Interviewer: The target is YALI0C03201p from Yarrowia, or possibly one domain of it: MSAALREIRFHLCQNGSSSAPLRQFVKNQIGAFQKANPSTKVLVREANGVKPIVFARFDHGHESKIGLDVSSEKEVAERVKSLIEAK

The starting binder is a nanobody: EVQLLESGGGLVQPGGSLRLSCAASGRTSSIDDMAWFRQAPGKERELVSEIDDGGSTYYADSVKGRFTISRDNSKNTLYLQMNSLKPEDTAVYYCNAIVWEDNDYPDYWGQGTLVTVSS

In silico complex, binder last:
Amino acid sequence: MSAALREIRFHLCQNGSSSAPLRQFVKNQIGAFQKANPSTKVLVREANGVKPIVFARFDHGHESKIGLDVSSEKEVAERVKSLIEAK
Amino acid sequence: EVQLLESGGGLVQPGGSLRLSCAASGRTSSIDDMAWFRQAPGKERELVSEIDDGGSTYYADSVKGRFTISRDNSKNTLYLQMNSLKPEDTAVYYCNAIVWEDNDYPDYWGQGTLVTVSS
């Protein structure tokens, strides 16, 4: 609400089952997220063997992260929202 | 377009240290995120460490506490300080940069530098 989100960065494995809900979220929702947040950098880094994670960087260099090894795309979206709103 | 050139690889004994460098040239003002990957013989390339343009870092579990990534934006150079090296760290290490281009994030790779950890 008050602190601006500067960057959101996702790690996902292209083949791992634990990243499957995150791959769906990126495919279906990240474009709309970028449109709604045009000043926020949105990065997706695909790498073999990485755990599904999202990092958020806010004003003044504060960083938070949350794991996305969850069972559904909806749950991914809920955790991403939680991370952004918690600051 | 961005070109990346790694250096600093070599032969080192277990427990030793090396510092890798990656010099970026070309359209370097568009570089956002930089990373080190590695590929051991017979294995897939894996992410080792990453640093964004704001200084936020990531480390693979296998290297946490031993490796330190940093970047000097004034020199457009990425570094990897590798301490307490183990034989399983033996690999070709690649520099990678994600570049910001018209709402697209293409990446660029260096040619790699070989690190061998052996007694």

How does it sit?

Designer: It has no reliably placed binding mode. All structures and binding outcomes here are computed, not measured. Residues are numbered sequentially along each chain, without antibody numbering, and each mutant is compared with its parent, the best design so far.

Interviewer: I'm tempted to drop D33F+N96E. Would I miss a better binder?

Designer: No, predicted binding declines. CDR1 trades an acid for a ring and CDR3 gains an acid, but there is no dependable pose to explain it.

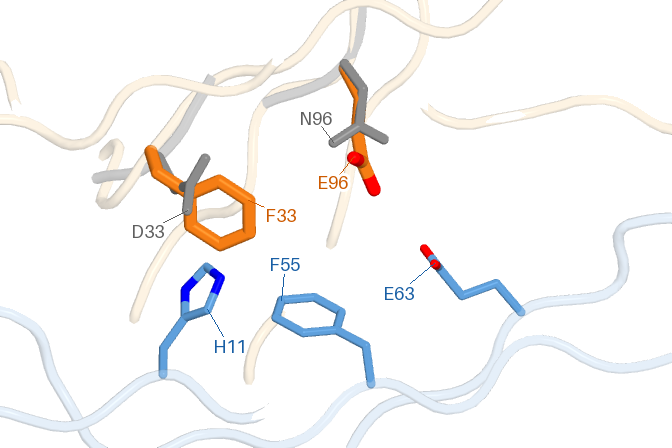
D33F+N96E near target His11, Phe55 and Glu63, with the old binder overlaid on the new pose, old side chains gray, new ones orange and target residues blue. In every panel, a dashed line is a polar contact in that particular model; only those that persist from model to model count as bonds in the text.

Interviewer: Tag G54F as better, worse or a tie.

Designer: Worse, by prediction. CDR2 gains a bulky ring, and the binder's placement stays uncertain.

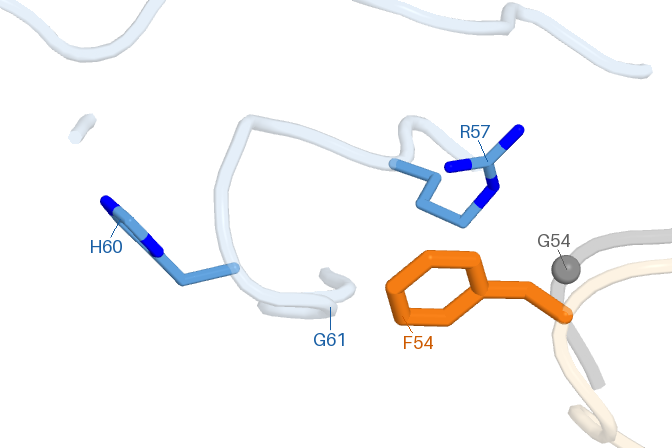
G54F with target Arg57, His60 and Gly61.

Interviewer: Tighter or looser after Y58H?

Designer: Looser, as modelled. This CDR2 ring becomes smaller and more polar, with no trustworthy contacts to compare.

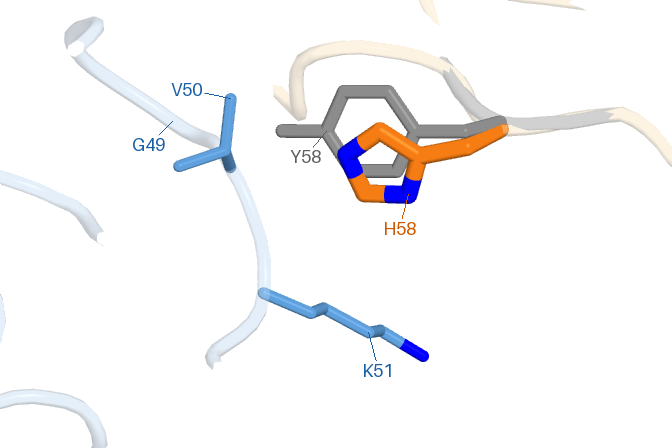
Y58H with target Gly49, Val50 and Lys51, the old binder overlaid on the new pose.

Interviewer: What is the expected outcome of D32I+E50D?

Designer: Probably diminished binding. CDR1 loses an acid and one in CDR2 shortens. The pose remains unresolved, so I can't blame either.

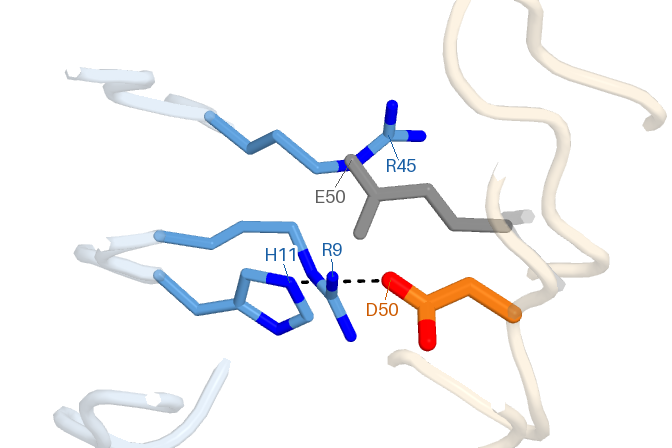
E50D with target Arg9, His11 and Arg45.

Interviewer: Would D52Q strengthen binding?

Designer: No, it is predicted to weaken. Removing this CDR2 charge doesn't settle the pose, and the starting design remains the parent.

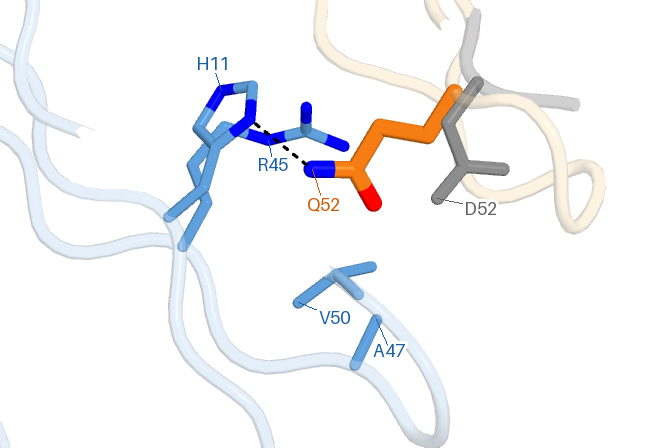
D52Q with target His11, Arg45, Ala47 and Val50, the old binder overlaid on the new pose.

Interviewer: Would dropping D107K cost me a better binder?

Designer: Yes, keep it; predicted binding is far better. A credible pose appears, with Lys107 in CDR3 grazing target Val44. That touch hardly explains the gain, but reversing a charge on this acidic loop may help it settle. This becomes the parent.

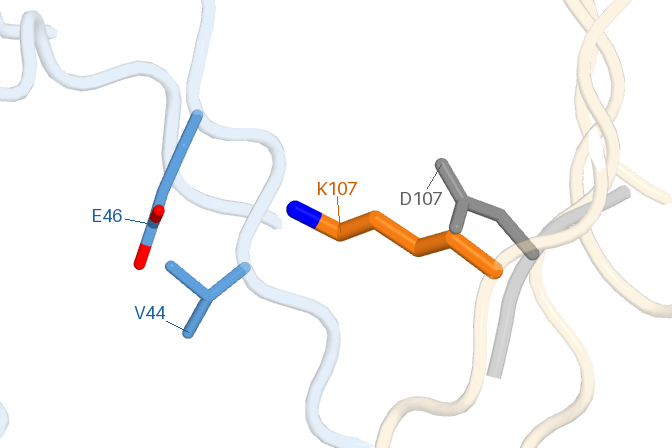
D107K with target Val44 and Glu46.

Interviewer: Better, worse or a tie for D52T?

Designer: Better, in the prediction. Asp52 forms a salt bridge with target Arg57 but crowds the like-charged Glu7. Threonine instead hydrogen-bonds to Glu7 and packs against it, Arg9 and Leu43. Binder Trp100 gains target Gln34 and leaves Lys41, while binder Asp53 and Ser56 lose their bonds to target Arg57 and Arg9. Relieving the repulsion plausibly outweighs those losses. Thr52 is carried forward.

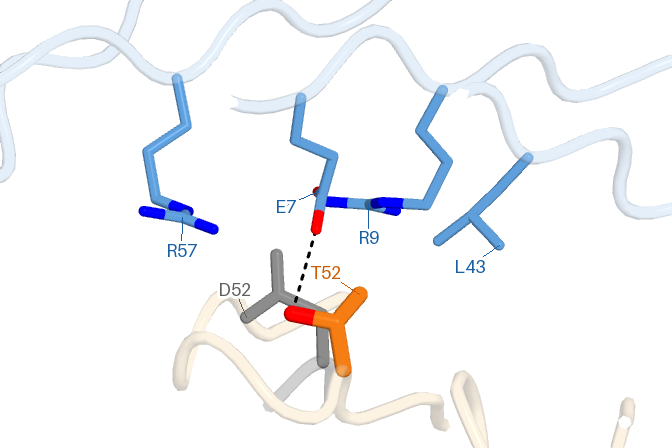
D52T with target Glu7, Arg9, Leu43 and Arg57.

Interviewer: Tighter or looser with D32Y+W100F+P106V?

Designer: Much looser, as computed, and the pose becomes unreliable. In the parent, Asp32 pairs with target Lys41 and lies against Leu43, Trp100 rests on target Gln34, and Pro106 makes no lasting contact. Losing the salt bridge is a suspect, though no mutation is isolated.

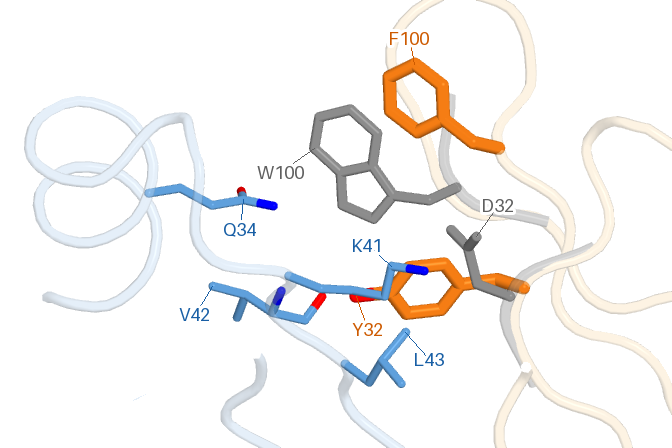
D32Y+W100F overlaid on the parent's pose, with target Gln34, Lys41, Val42 and Leu43.

Interviewer: What should I expect from Y58F?

Designer: Probably unchanged binding. Phenylalanine keeps the packing against target His11 and adds Phe55, while binder Trp100 loses target Gln34. The hydroxyl seems dispensable, but the parent keeps Tyr58.

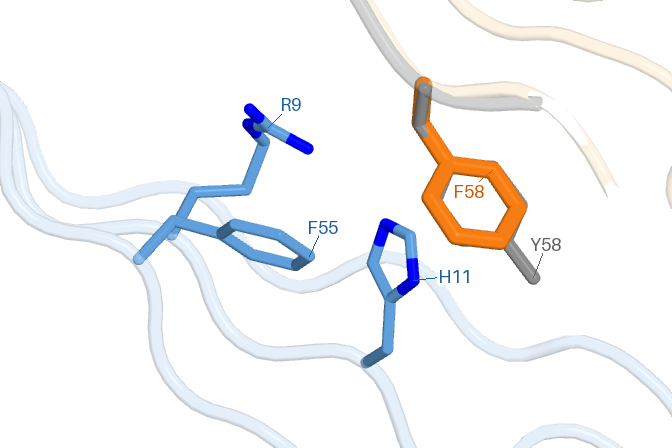
Y58F with target Arg9, His11 and Phe55.

Interviewer: If the binder carried D33E, would it bind more strongly?

Designer: No, the model has it weakening. Either acid in this CDR1 position bridges to target Arg45, but binder Glu50 now stops packing against that arginine. The longer side chain may disturb a snug arrangement.

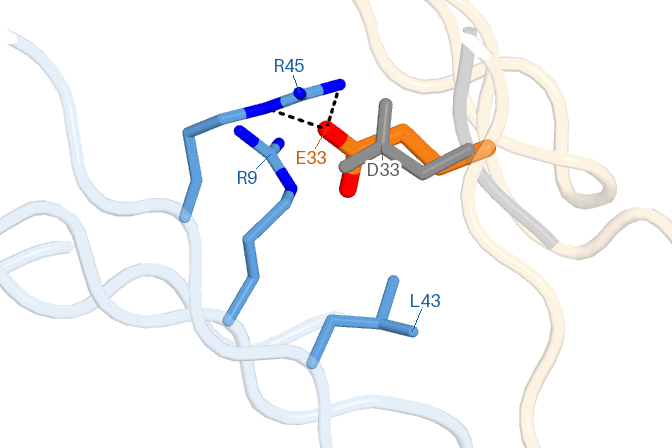
D33E with target Arg9, Leu43 and Arg45.

Interviewer: Can I drop I98H without missing anything?

Designer: Yes, predicted binding falls steeply. Ile98 in CDR3 lies against target Arg45, and with histidine no dependable pose remains. A polar ring may fit that arginine's hydrocarbon stem poorly.

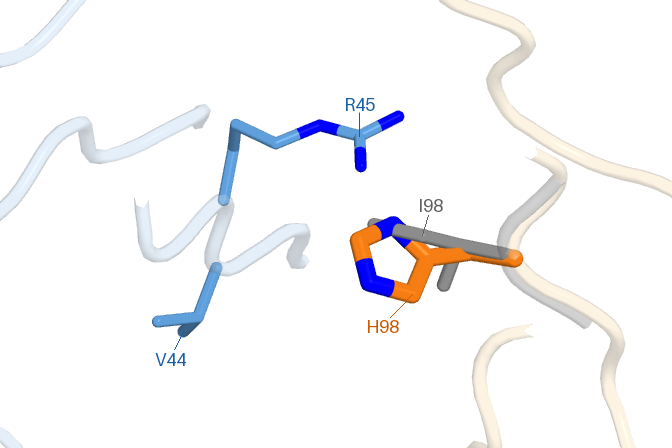
I98H overlaid on the parent's pose, with target Val44 and Arg45.

Interviewer: How would you tag Y58T?

Designer: Far worse, by prediction. Threonine touches target His11 and Phe55, and binder Trp100 loses target Gln34, just as with phenylalanine, so the contacts don't explain the gap. I infer that a large ring covers this spot better.

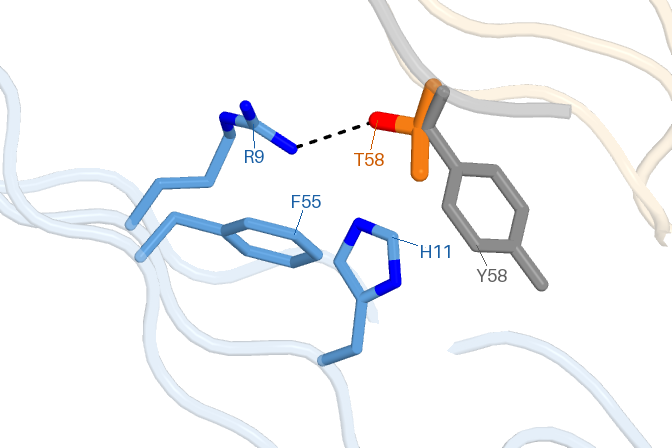
Y58T with target Arg9, His11 and Phe55.

Interviewer: Does D53Q+S56G+Y58R tighten or loosen binding?

Designer: It loosens greatly in the model, leaving the pose uncertain. These CDR2 mutations remove Asp53's salt bridge to target Lys41, Ser56's hydrogen bond to target Glu63 and the ring against target His11. Any could matter, and easing Asp53's repulsion with target Glu7 doesn't appear to compensate.

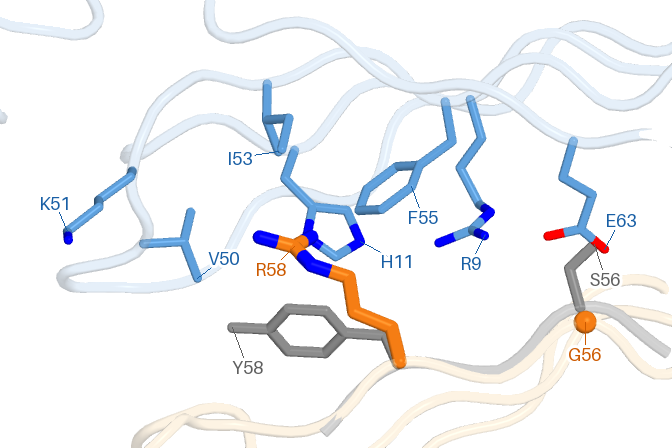
Y58R+S56G overlaid on the parent's pose, with target residues including Arg9, His11, Phe55 and Glu63.

Interviewer: What is expected of S29F+G54F+W100F?

Designer: Probably improved binding. Gly54 only brushes target Arg57, whereas Phe54 lies against Arg57 and Gly61. Position 29 has no stable contact either way, and Phe100 touches target Gln34 more lightly than tryptophan. Binder Glu50 and Thr52 lose packing against target Arg45 and Glu7, respectively. Phe54 is a plausible contributor, but it isn't isolated here, and alone it hurt the unsettled starting design. All three enter the parent.

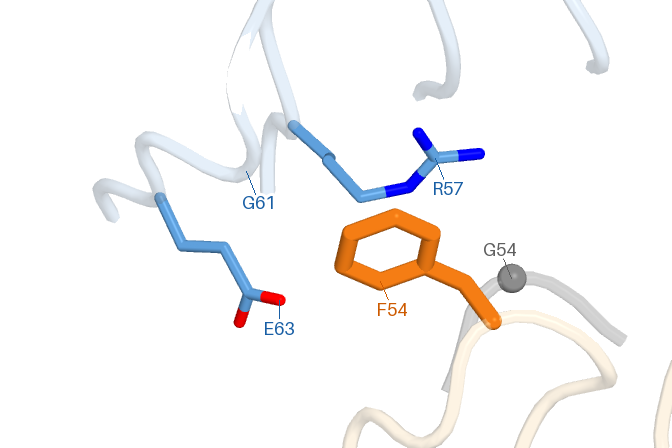
G54F with target Arg57, Gly61 and Glu63.

Interviewer: Would A35P make binding stronger?

Designer: No, it is predicted to weaken sharply, with no reliable pose. Ala35, at the end of CDR1, only skims target Arg45. Proline removes a backbone hydrogen-bond donor and may distort the strand supporting nearby contacts.

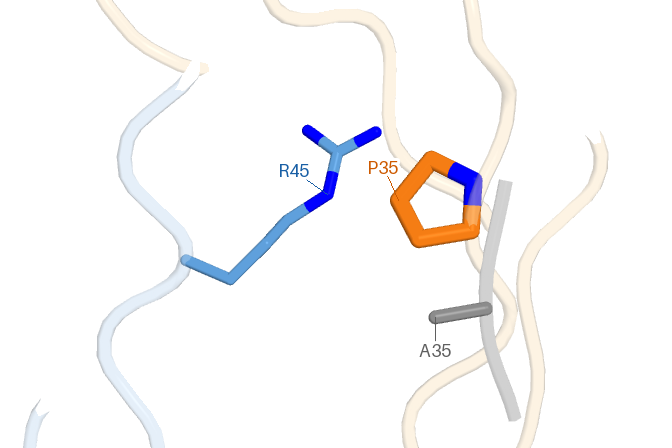
A35P with target Arg45.

Interviewer: I'm tempted to drop the reversion T52D. Would I miss a better binder?

Designer: No, computed binding declines. Thr52 packs against target Arg9. Aspartate restores salt bridges from binder positions 52 and 53 to target Arg57, but again sits against Glu7. That repulsion seems to cost more than the bridges return.

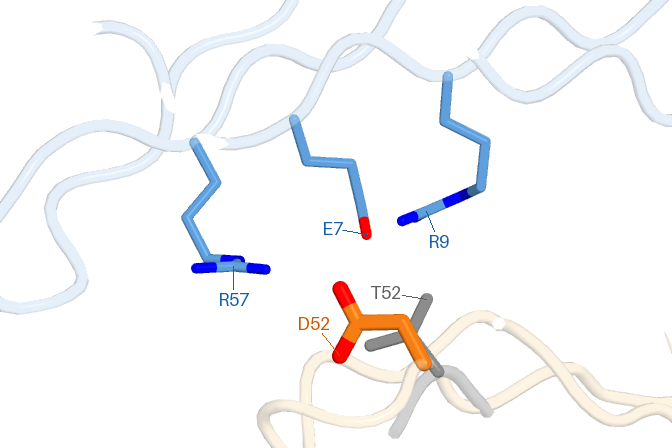
T52D with target Glu7, Arg9 and Arg57.

Interviewer: Which tag goes on D104M+Y105R?

Designer: Better, as predicted. In CDR3, Tyr105 hydrogen-bonds to target Gln34 and the backbone of Val42, and packs against Val42. Arg105 only grazes those two, Lys41 and Leu43. Position 104 has no lasting contact before or after, and binder Asp33 loses packing against target Leu43. The contacts don't explain the gain, though a less acidic loop might. Both are carried forward.

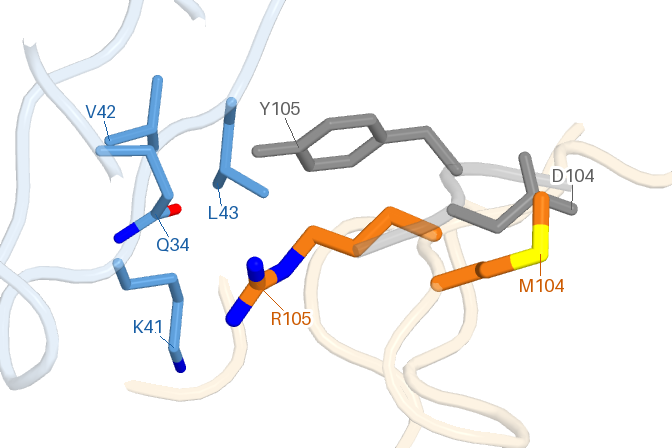
D104M+Y105R with target Gln34, Lys41, Val42 and Leu43.

Interviewer: Tighter or looser after F54Y+Y58F+R105Y?

Designer: Looser, in the model. The rings at 54 and 58 keep the same target partners, and Tyr105 replaces arginine's light touches with packing against target Val42, Leu43 and Val44. The contacts don't account for the decline. Y58F alone was a tie earlier, which points tentatively to the other two.

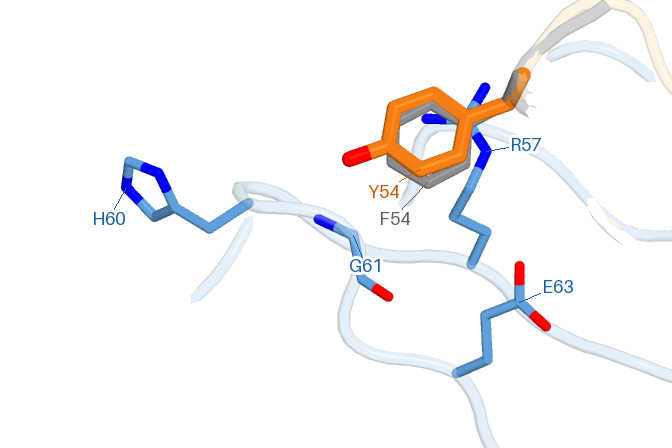
F54Y with target Arg57, His60, Gly61 and Glu63.

Interviewer: What is the expected outcome of F54R+K107D?

Designer: Probably diminished binding. Arg54 loses target Gly61 and puts a positive charge against Arg57. Lys107 in this parent hydrogen-bonds to the backbone of target Val44, while aspartate makes no stable contact. Binder Arg105 gains packing and a backbone hydrogen bond with target Val42, apparently too little to compensate. Either mutation could be responsible.

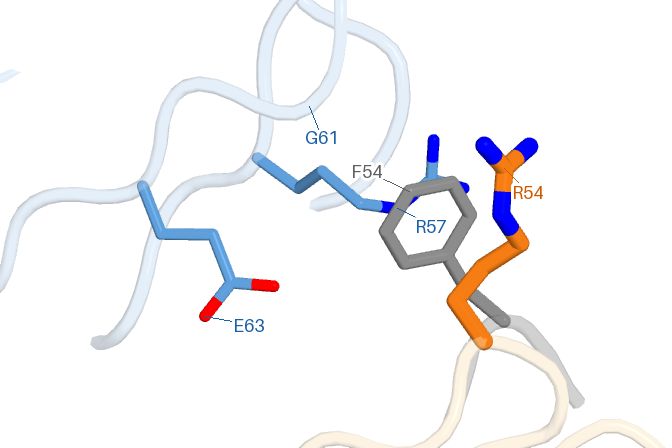
F54R with target Arg57, Gly61 and Glu63.

Interviewer: Which design is best overall?

Designer: The one carrying S29F+D52T+G54F+W100F+D104M+Y105R+D107K. It has a confidently modelled interface and far better predicted binding than the start: EVQLLESGGGLVQPGGSLRLSCAASGRTFSIDDMAWFRQAPGKERELVSEITDFGSTYYADSVKGRFTISRDNSKNTLYLQMNSLKPEDTAVYYCNAIVFEDNMRPKYWGQGTLVTVSS

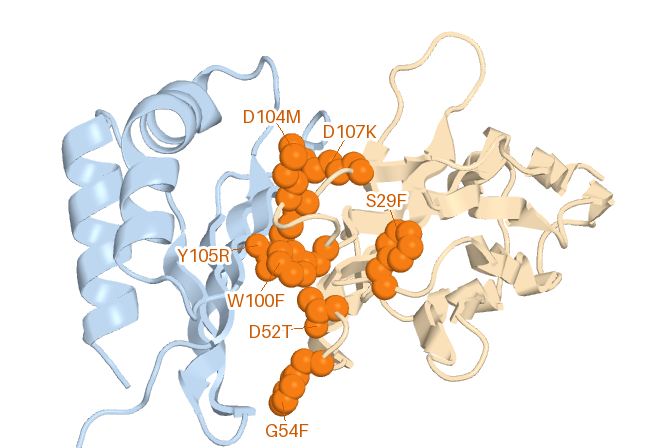
The final complex, with the target pale blue, the binder pale orange and side chains that differ from the start as orange spheres.

Interviewer: What does this target want from a binder?

Designer: The predictions favor acids facing the basic residues on its strands: binder Asp32 and Asp53 at target Lys41, Asp33 at Arg45, and Glu50 at Arg9 and Arg45. Target Arg45 is central, also taking a hydrogen bond from binder Asn96 and packing from Ile98 and framework Phe37. Framework Glu44 and Leu47 extend the contact over target Ala47, Asn48 and Val50.

They also favor a small neutral threonine at binder position 52, a large aromatic ring at 58 against target His11, and lysine at 107 reaching the target's Val44 backbone. Less certainly, they favor phenylalanine at 54 over target Arg57, serine at 56 facing target Glu63, and the Met104 and Arg105 pair.

They argue against an acid at 52 beside target Glu7, a longer acid at 33, proline at 35, histidine at 98, threonine at 58 and, tentatively, a positive charge at 54.